# Designing a minibinder against 2-(R)-hydroxypropyl-CoM dehydrogenase

Target sequence: MNSIMTELETYLTNYWKNKKVLITGGTAGLGKSLTEQLLKLGAEVAIVARNKSNLNELKEKYPNLIIISADVSEVDDTHKISGQTIGQLEGIDVLINNASTLGVTPLKLLIDTQCETLEKVIETNLIGPFRLIKAVLPTMLLENSGLIINISSDAAKSSYPQWGSYSISKAALDHLTSVWREELTNSGVQIVSIDPSDMHTAMHLAAIPDADITQLYEPKEVAKDLLHFIANNQFTQSRFSADEWRITL

Starting binder: MEEEELQRNIRLLFLLAENQFKYKKLYEGDPEEAKEYAREIVLKEAKKFGAEFDELKEAVEKFIDSLP

The two are predicted to dock like this:
């Protein structure tokens, strides 16, 4: 057991050490777990979040963390995020588009959903990633190397009542990923969308206040599995459902 | 480097320059300082191409000088 864990830690460290990683939504849930684990593996990490207090708290614990107070749904903030990251890390090896919103909770049927809610959800969950990928891709393409991970959801493939705005945004994000994957063929840059499974997070509980916590995965364990999956995978398809990558670990 | 590849790299350097310029101009306010910031980052990236650097530098400098 101890020897096997040492070999896994060495392997993960060898892959992630000195990797330059940009994570949106890096102060909560999966994003926070990814941030902390990447820093412990020796990656150079920049994170984006709206809440300065949460950013500062992580910065105090991890002095080398680059923190960026910004909103991915705002066009001018795209320049702030990409500019600060590229300027301070001198490149980006991995972009993780993890920031996401449900819009308004409790969730409502589409007929009861305000148009403005759908617009905001699309702006955050689809347009934000689109803008940020556009801003980051030139540096990756010039290096003939890079990885873009779009955090998706089972809701992108399953038609759950009341999840309409969110589901639409994640289905669109999956398709955006698929189109860009075709355009990036032979470029050295990979792009994939990943369904992380249902996690014990504030976001999930806002959607389902009475969720059975025993049916939810802890973000810490999901992040660990994801970092291992990335280190061991060739990304031969545009989307990975939770059962395709969580099972292999 | 083939001409198609050179033009692609020029276009990518232009996109990078524009992003770095917009970042600095928005948050620092001085367009000439923003041009210098963009120039330093983008030319550092262009140097990685070695033999083609002089052509890339000429194109990048001209583009950055044209930014508002």
């Amino acid at each position: 057991m101890n020897s096997i864990m040492t070999e896994l830690e060495t392997y993960l460290t060898n892959y992630w050490k000195n990797k330059k990683v940009l994570i949106t939504g890096g102060t909560a849930g999966l994003g926070k777990s990814l941030t902390e684990q990447l820093l412990k593996l020796g990656a150079e990490v920049a994170i984006v979040a709206r809440n300065k207090s949460n950013l500062n708290e992580l910065k105090e614990k991890y002095p080398n963390l680059i923190i960026i107070s910004a909103d991915v749904s705002e066009v001018d903030d795209t320049h702030k995020i990409s500019g600060q990251t590229i300027g301070q890390l001198e490149g980006i090896d991995v972009l993780i588009n993890n920031a996401s919103t449900l819009g308004v909770t409790p969730l409502k049927l589409l007929i009861d959903t305000q148009c403005e809610t759908l617009e905001k959800v699309i702006e955050t969950n689809l347009i934000g990633p689109f803008r940020l990928i556009k801003a980051v891709l030139p540096t990756m393409l010039l290096e003939n190397s890079g990885l873009i991970i779009n955090i998706s959801s089972d809701a992108a493939k399953s038609s759950y009542p009341q999840w309409g705005s969110y589901s639409i945004s994640k289905a669109a994000l999956d398709h955006l990923t698929s189109v860009w994957r075709e355009e990036l063929t032979n470029s050295g840059v990979q792009i994939v969308s990943i369904d992380p499974s249902d996690m014990h997070t504030a976001m999930h509980l806002a959607a389902i206040p009475d969720a059975d916590i025993t049916q939810l995965y802890e973000p810490k364990e999901v992040a660990k599995d994801l970092l291992h999956f990335i280190a061991n995978n060739q990304f031969t398809q545009s989307r990975f459902s939770a059962d395709e990558w969580r099972i292999t670990l | 480097m083939e001409e198609e590849e050179l033009q692609r790299n020029i276009r990518l350097l232009f996109l990078l320059a524009e992003n770095q310029f917009k970042y600095k101009k928005l948050y620092e306010g001085d367009p000439e300082e923003a041009k210098e910031y963009a120039r330093e980052i983008v030319l550092k990236e262009a140097k990685k191409f070695g033999a083609e650097f002089d052509e890339l530098k000429e194109a990048v400098e001209k583009f950055i000088d044209s930014l508002p």

Nothing here was tested in the lab: all structures and binding outcomes are computed predictions.

## 1. What does L13N do to the starting binder?

Predicted binding is reduced. The binder's L13 packs against the target's L142. Asparagine keeps that contact, but its polar amide is probably a poorer partner for a leucine.

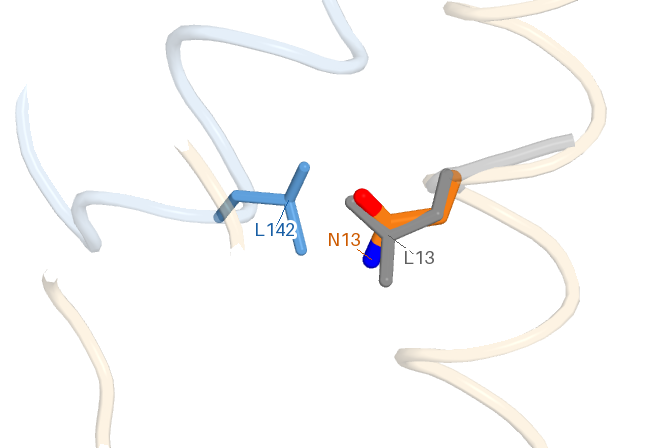
L13N beside target L142, with the old side chain in gray, the new one in orange and target residues in blue. These views use one predicted model apiece and draw its polar contacts as dashes; a bond that most other predictions lack is treated as absent in the text.

## 2. How does L13I/L16F/N19D/K48F fare?

It reduces predicted binding. The binder's I13 and D19 preserve the earlier contacts, while F16 adds target T139 and D19 adds A135. However, binder K48 and K44 lose their salt bridges to target E143 and E90, which may outweigh those gains.

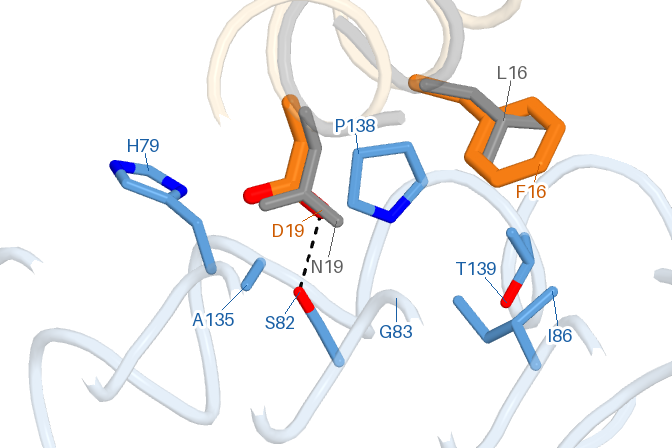
N19D and L16F near target H79, S82, I86, A135 and T139.

## 3. What happens with N9Y/L16I/Y37N/I41E?

Predicted binding is sharply reduced, and the binder cannot be placed reliably. Its N9 and L16 had rested on target L142 and I86, while Y37 and I41 grazed the area around target G87. No single substitution can be blamed.

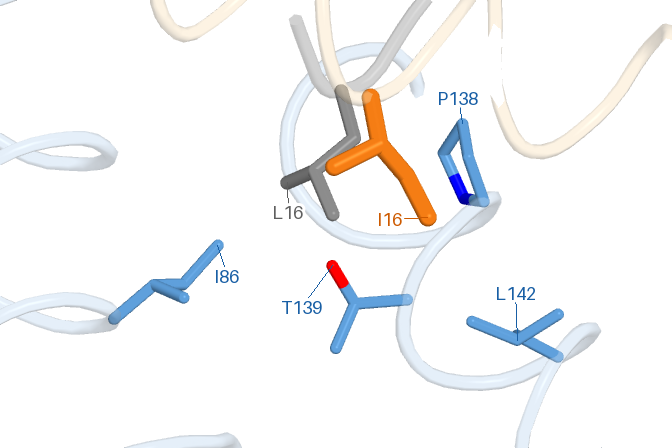
L16I with target I86, P138, T139 and L142.

## 4. What is the effect of L12S/Y23N/L26K/Y37L?

This variant's predicted binding is greatly reduced, leaving its position uncertain. The binder's L12 had covered target P138, L141 and L142, and its Y23 lay across H79, K80, G83 and Q84. Smaller polar residues plausibly give up much of that packing, though neither is tested alone.

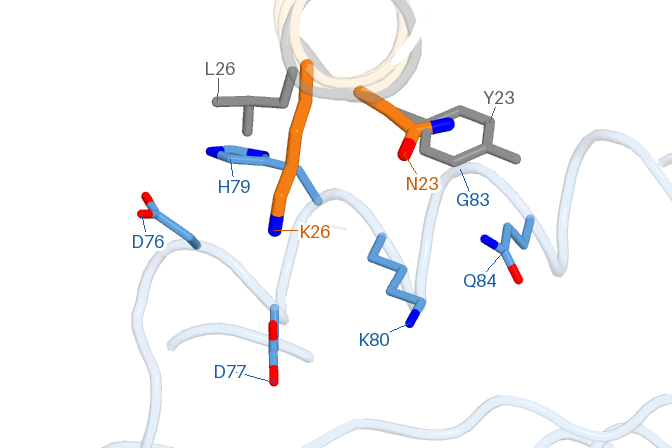
Y23N and L26K near target D76, H79, K80 and Q84.

## 5. Does N9R/K22I make a difference?

Predicted binding is essentially unchanged. The binder's I22 packs on target H79 as lysine did, and R9 only brushes target L142, where asparagine had packed. The starting design remains the incumbent, the best so far.

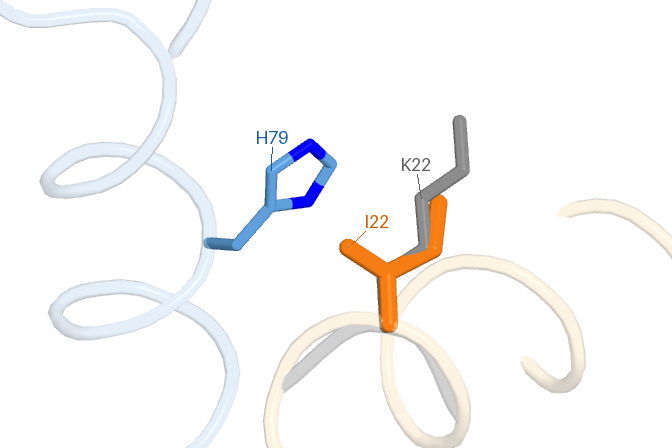
K22I beside target H79.

## 6. What about K48R?

It leaves predicted binding about the same and is not kept. Arginine retains the positive charge, packing against target E143 and forming the same salt bridge as lysine.

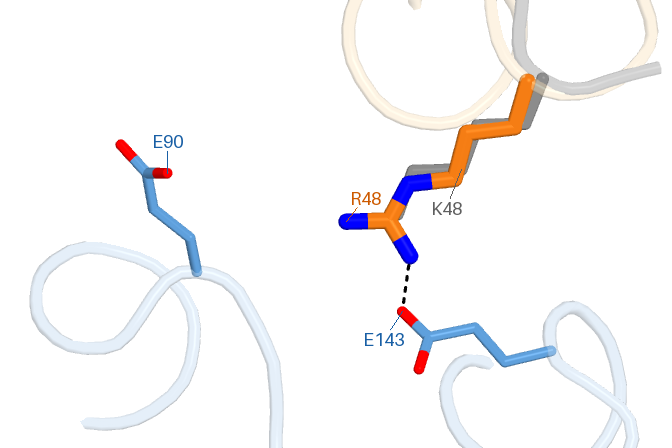
K48R with target E90 and E143.

## 7. What follows from L12W?

Predicted binding is heavily reduced, and no dependable complex emerges. Tryptophan is hydrophobic like leucine, but its rigid double ring is probably too bulky for the space against target P138, L141 and L142.

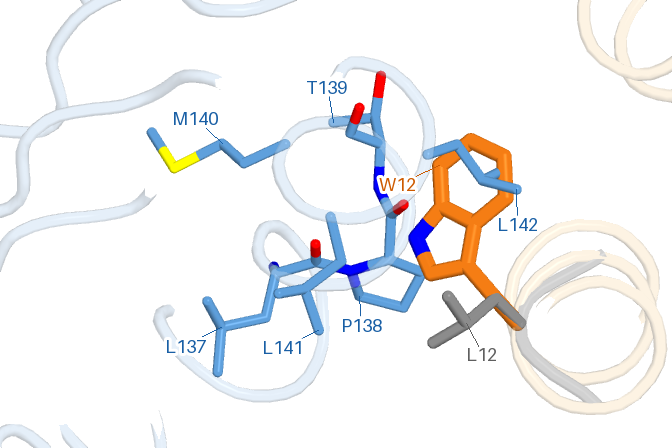
L12W overlaid on the incumbent's pose, near target P138, L141 and L142.

## 8. How does E45F compare?

Predicted binding is improved. The binder's E45 sat close to target E143, pairing two negative charges. Phenylalanine removes that likely repulsion and packs on target I86 and T139, and binder L16 now reaches T139 too. This variant becomes the incumbent.

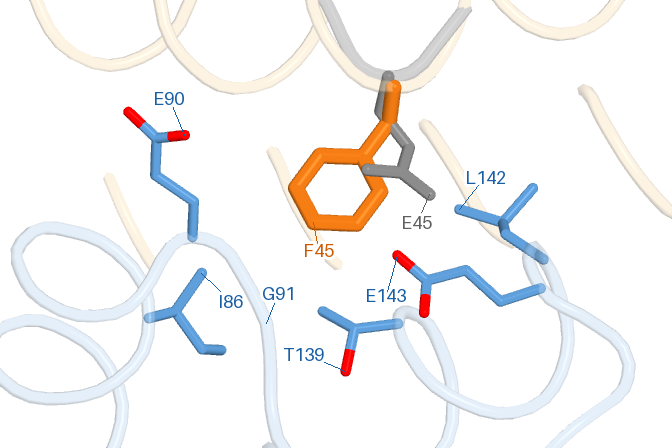
E45F among target I86, E90, T139 and E143.

## 9. What does F45Q do to the incumbent?

It reduces predicted binding. Glutamine only skims target E90, T139 and E143, and binder L16 loses its contact with T139. Because glutamine is also uncharged, phenylalanine's advantage seems to involve packing as well as charge removal. F45 stays.

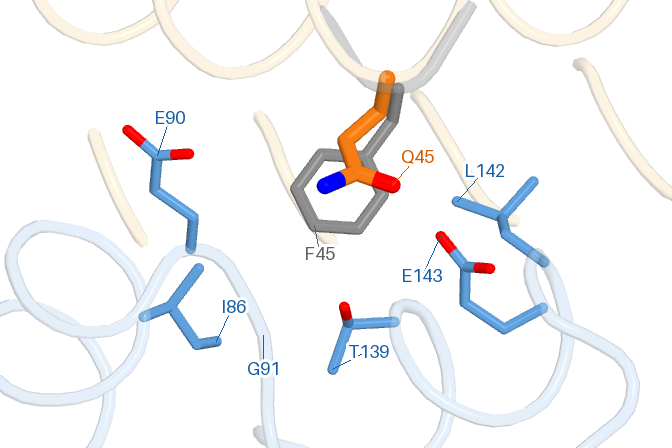
F45Q among target I86, E90, T139 and E143.

## 10. Where does N19D/Q20M lead?

It leads to improved predicted binding, and both substitutions are carried forward. The binder's D19 keeps the hydrogen bonds to target H79 and S82. M20 settles onto target G83 and I86, which glutamine hardly reached, and binder Y37 gains a hydrogen bond to the G83 backbone. Methionine's flexible, nonpolar chain is a plausible contributor, but its effect is not isolated.

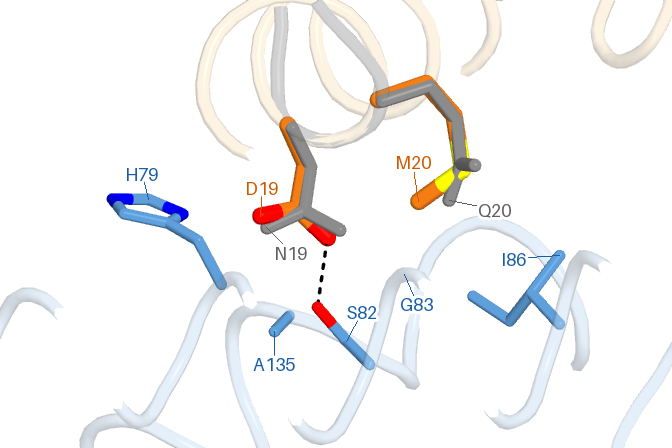
N19D and Q20M near target H79, S82, G83 and I86.

## 11. How does L16Y/M20E/E28T/F45E perform?

Predicted binding is greatly reduced, with no trustworthy placement. The binder's L16, M20 and F45 had covered target G83, I86, T139 and L142, while E28 had no stable contact. Two glutamates and a larger tyrosine probably suit this largely nonpolar patch poorly, and E45 could restore the repulsion with target E143.

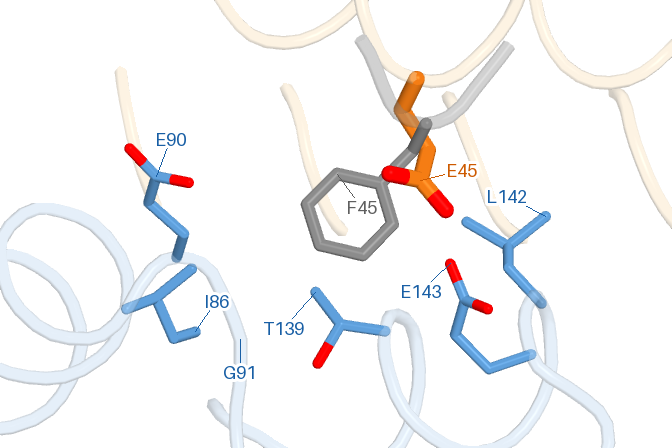
F45E among target I86, E90, T139 and E143.

## 12. What comes of Y23L/F45Y?

Here predicted binding is sharply reduced, and the binding mode becomes uncertain. The binder loses the ring that spanned target H79, K80, G83 and Q84, and gains a hydroxyl on the ring that packed against T139 and L142. Either change could be responsible.

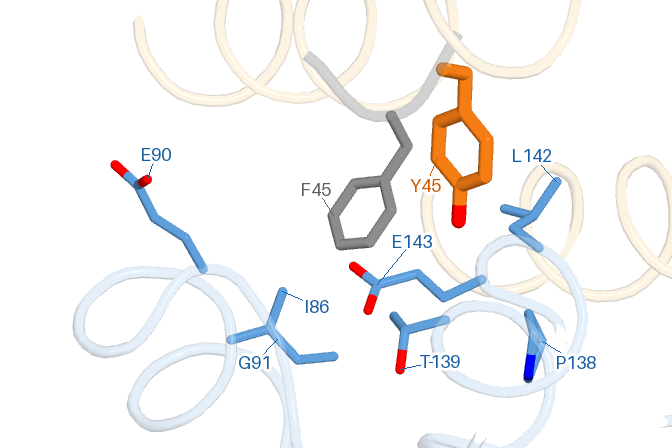
F45Y overlaid on the incumbent's pose, near target I86, T139 and L142.

## 13. What does L6I/N9R/K22I/V42A change?

Predicted binding is improved, so all four substitutions join the incumbent. The contacts do not explain why. Binder R9 and I22 pack on target L142 and H79 like their predecessors, and positions 6 and 42 have no lasting target contact. N9R/K22I was neutral in the starting design, so the other two substitutions or the changed background may matter.

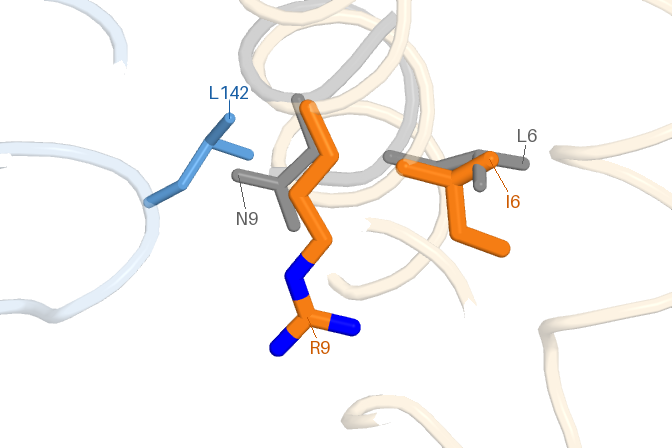
N9R and L6I, shown with target L142.

## 14. How does L12I/L16Q/L26I/K48N turn out?

Its predicted binding is much reduced. Both new isoleucines keep the leucines' partners. Binder Q16 hydrogen-bonds to target T139 and touches L142 but leaves I86, while N48 loses the salt bridge to target E143. Binder F45 also slips off I86 and E90, and R9 off L142. The new hydrogen bond apparently cannot offset these losses.

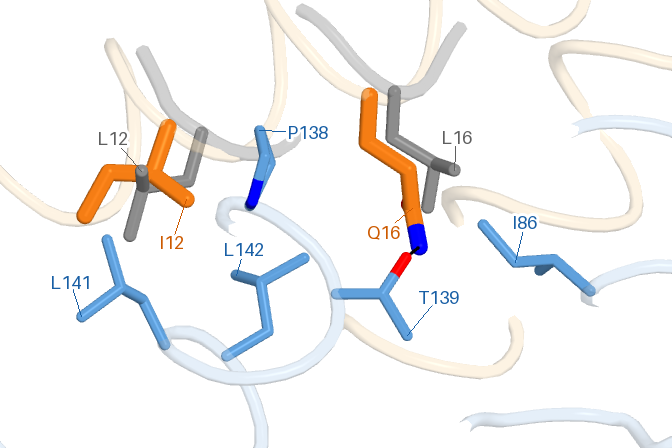
L12I and L16Q near target I86, P138, T139, L141 and L142.

## 15. What is the result of Y23S/F45R?

Predicted binding is reduced. Binder S23 hydrogen-bonds to the backbone of target H79 and packs on that residue, but gives up K80, G83 and Q84. R45 only grazes the surface phenylalanine covered, forming no salt bridge with target E90 or E143. Binder R9 and L16 also lose contact with L142 and T139, respectively. Lost packing is the likely cost.

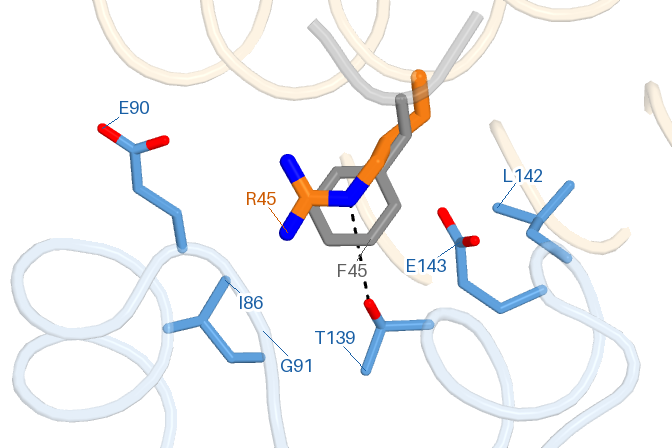
F45R among target I86, E90, T139 and E143.

## 16. What does M20D/Y23H/F45H/K48S do?

It greatly reduces predicted binding, and the binder has no reliable placement. Three broad packing residues become smaller and more polar, and serine cannot replace binder K48's salt bridge to target E143. Their separate effects are unknown.

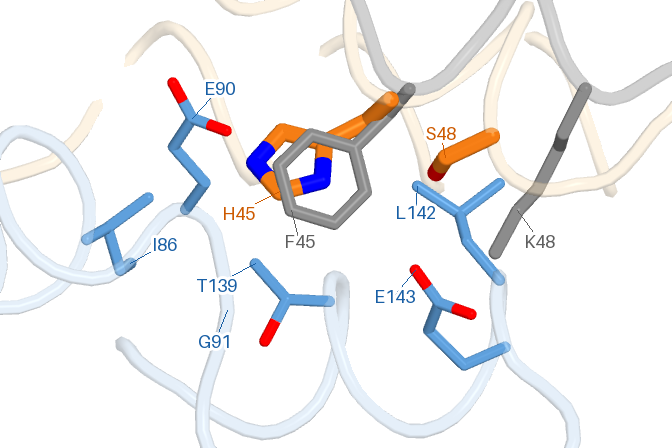
F45H and K48S overlaid on the incumbent's pose, near target I86, E90, T139 and E143.

## Which design comes out best?

The variant from trial 13 does, carrying L6I/N9R/N19D/Q20M/K22I/V42A/E45F relative to the start. Its predicted binding is greatly improved, and its interface is modelled with confidence.

Final binder: MEEEEIQRRIRLLFLLAEDMFIYKKLYEGDPEEAKEYAREIALKFAKKFGAEFDELKEAVEKFIDSLP

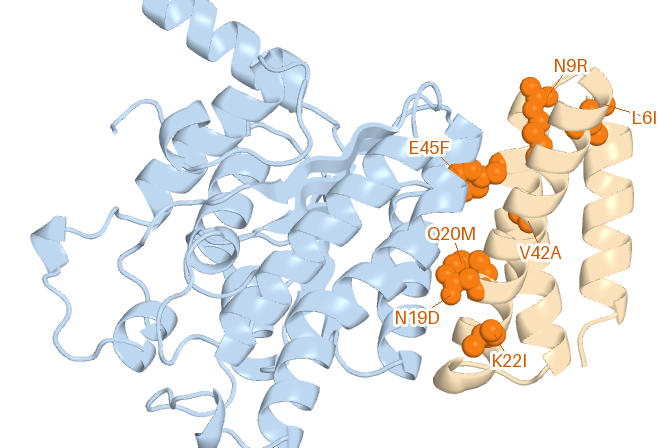
The final complex, with the target in pale blue, the binder in pale orange and side chains that differ from the start as orange spheres.

## What does this target want from a binder?

The predictions favor nonpolar side chains over the target's I86, P138, T139, L141 and L142. Binder L12, L13, L15, L16, M20, F45 and F49 provide this cover. Single substitutions give the clearest evidence, favoring leucine over tryptophan at 12, leucine over asparagine at 13, and phenylalanine over glutamate or glutamine at 45.

Along the target stretch from D76 to Q84, the best model uses binder Y23 for broad packing, flanked by I22 and L26, with hydrogen bonds from D19, Y27 and Y37. Every variant replacing Y23 has reduced predicted binding, though each also carries other substitutions.

The target's acidic E90 and E143 pair with positive charges at binder positions 44 and 48, and lysine or arginine serves about equally at 48. The predictions argue against placing an acid next to E143, crowding position 12, or trading nonpolar packing for polar side chains, even when they add a hydrogen bond.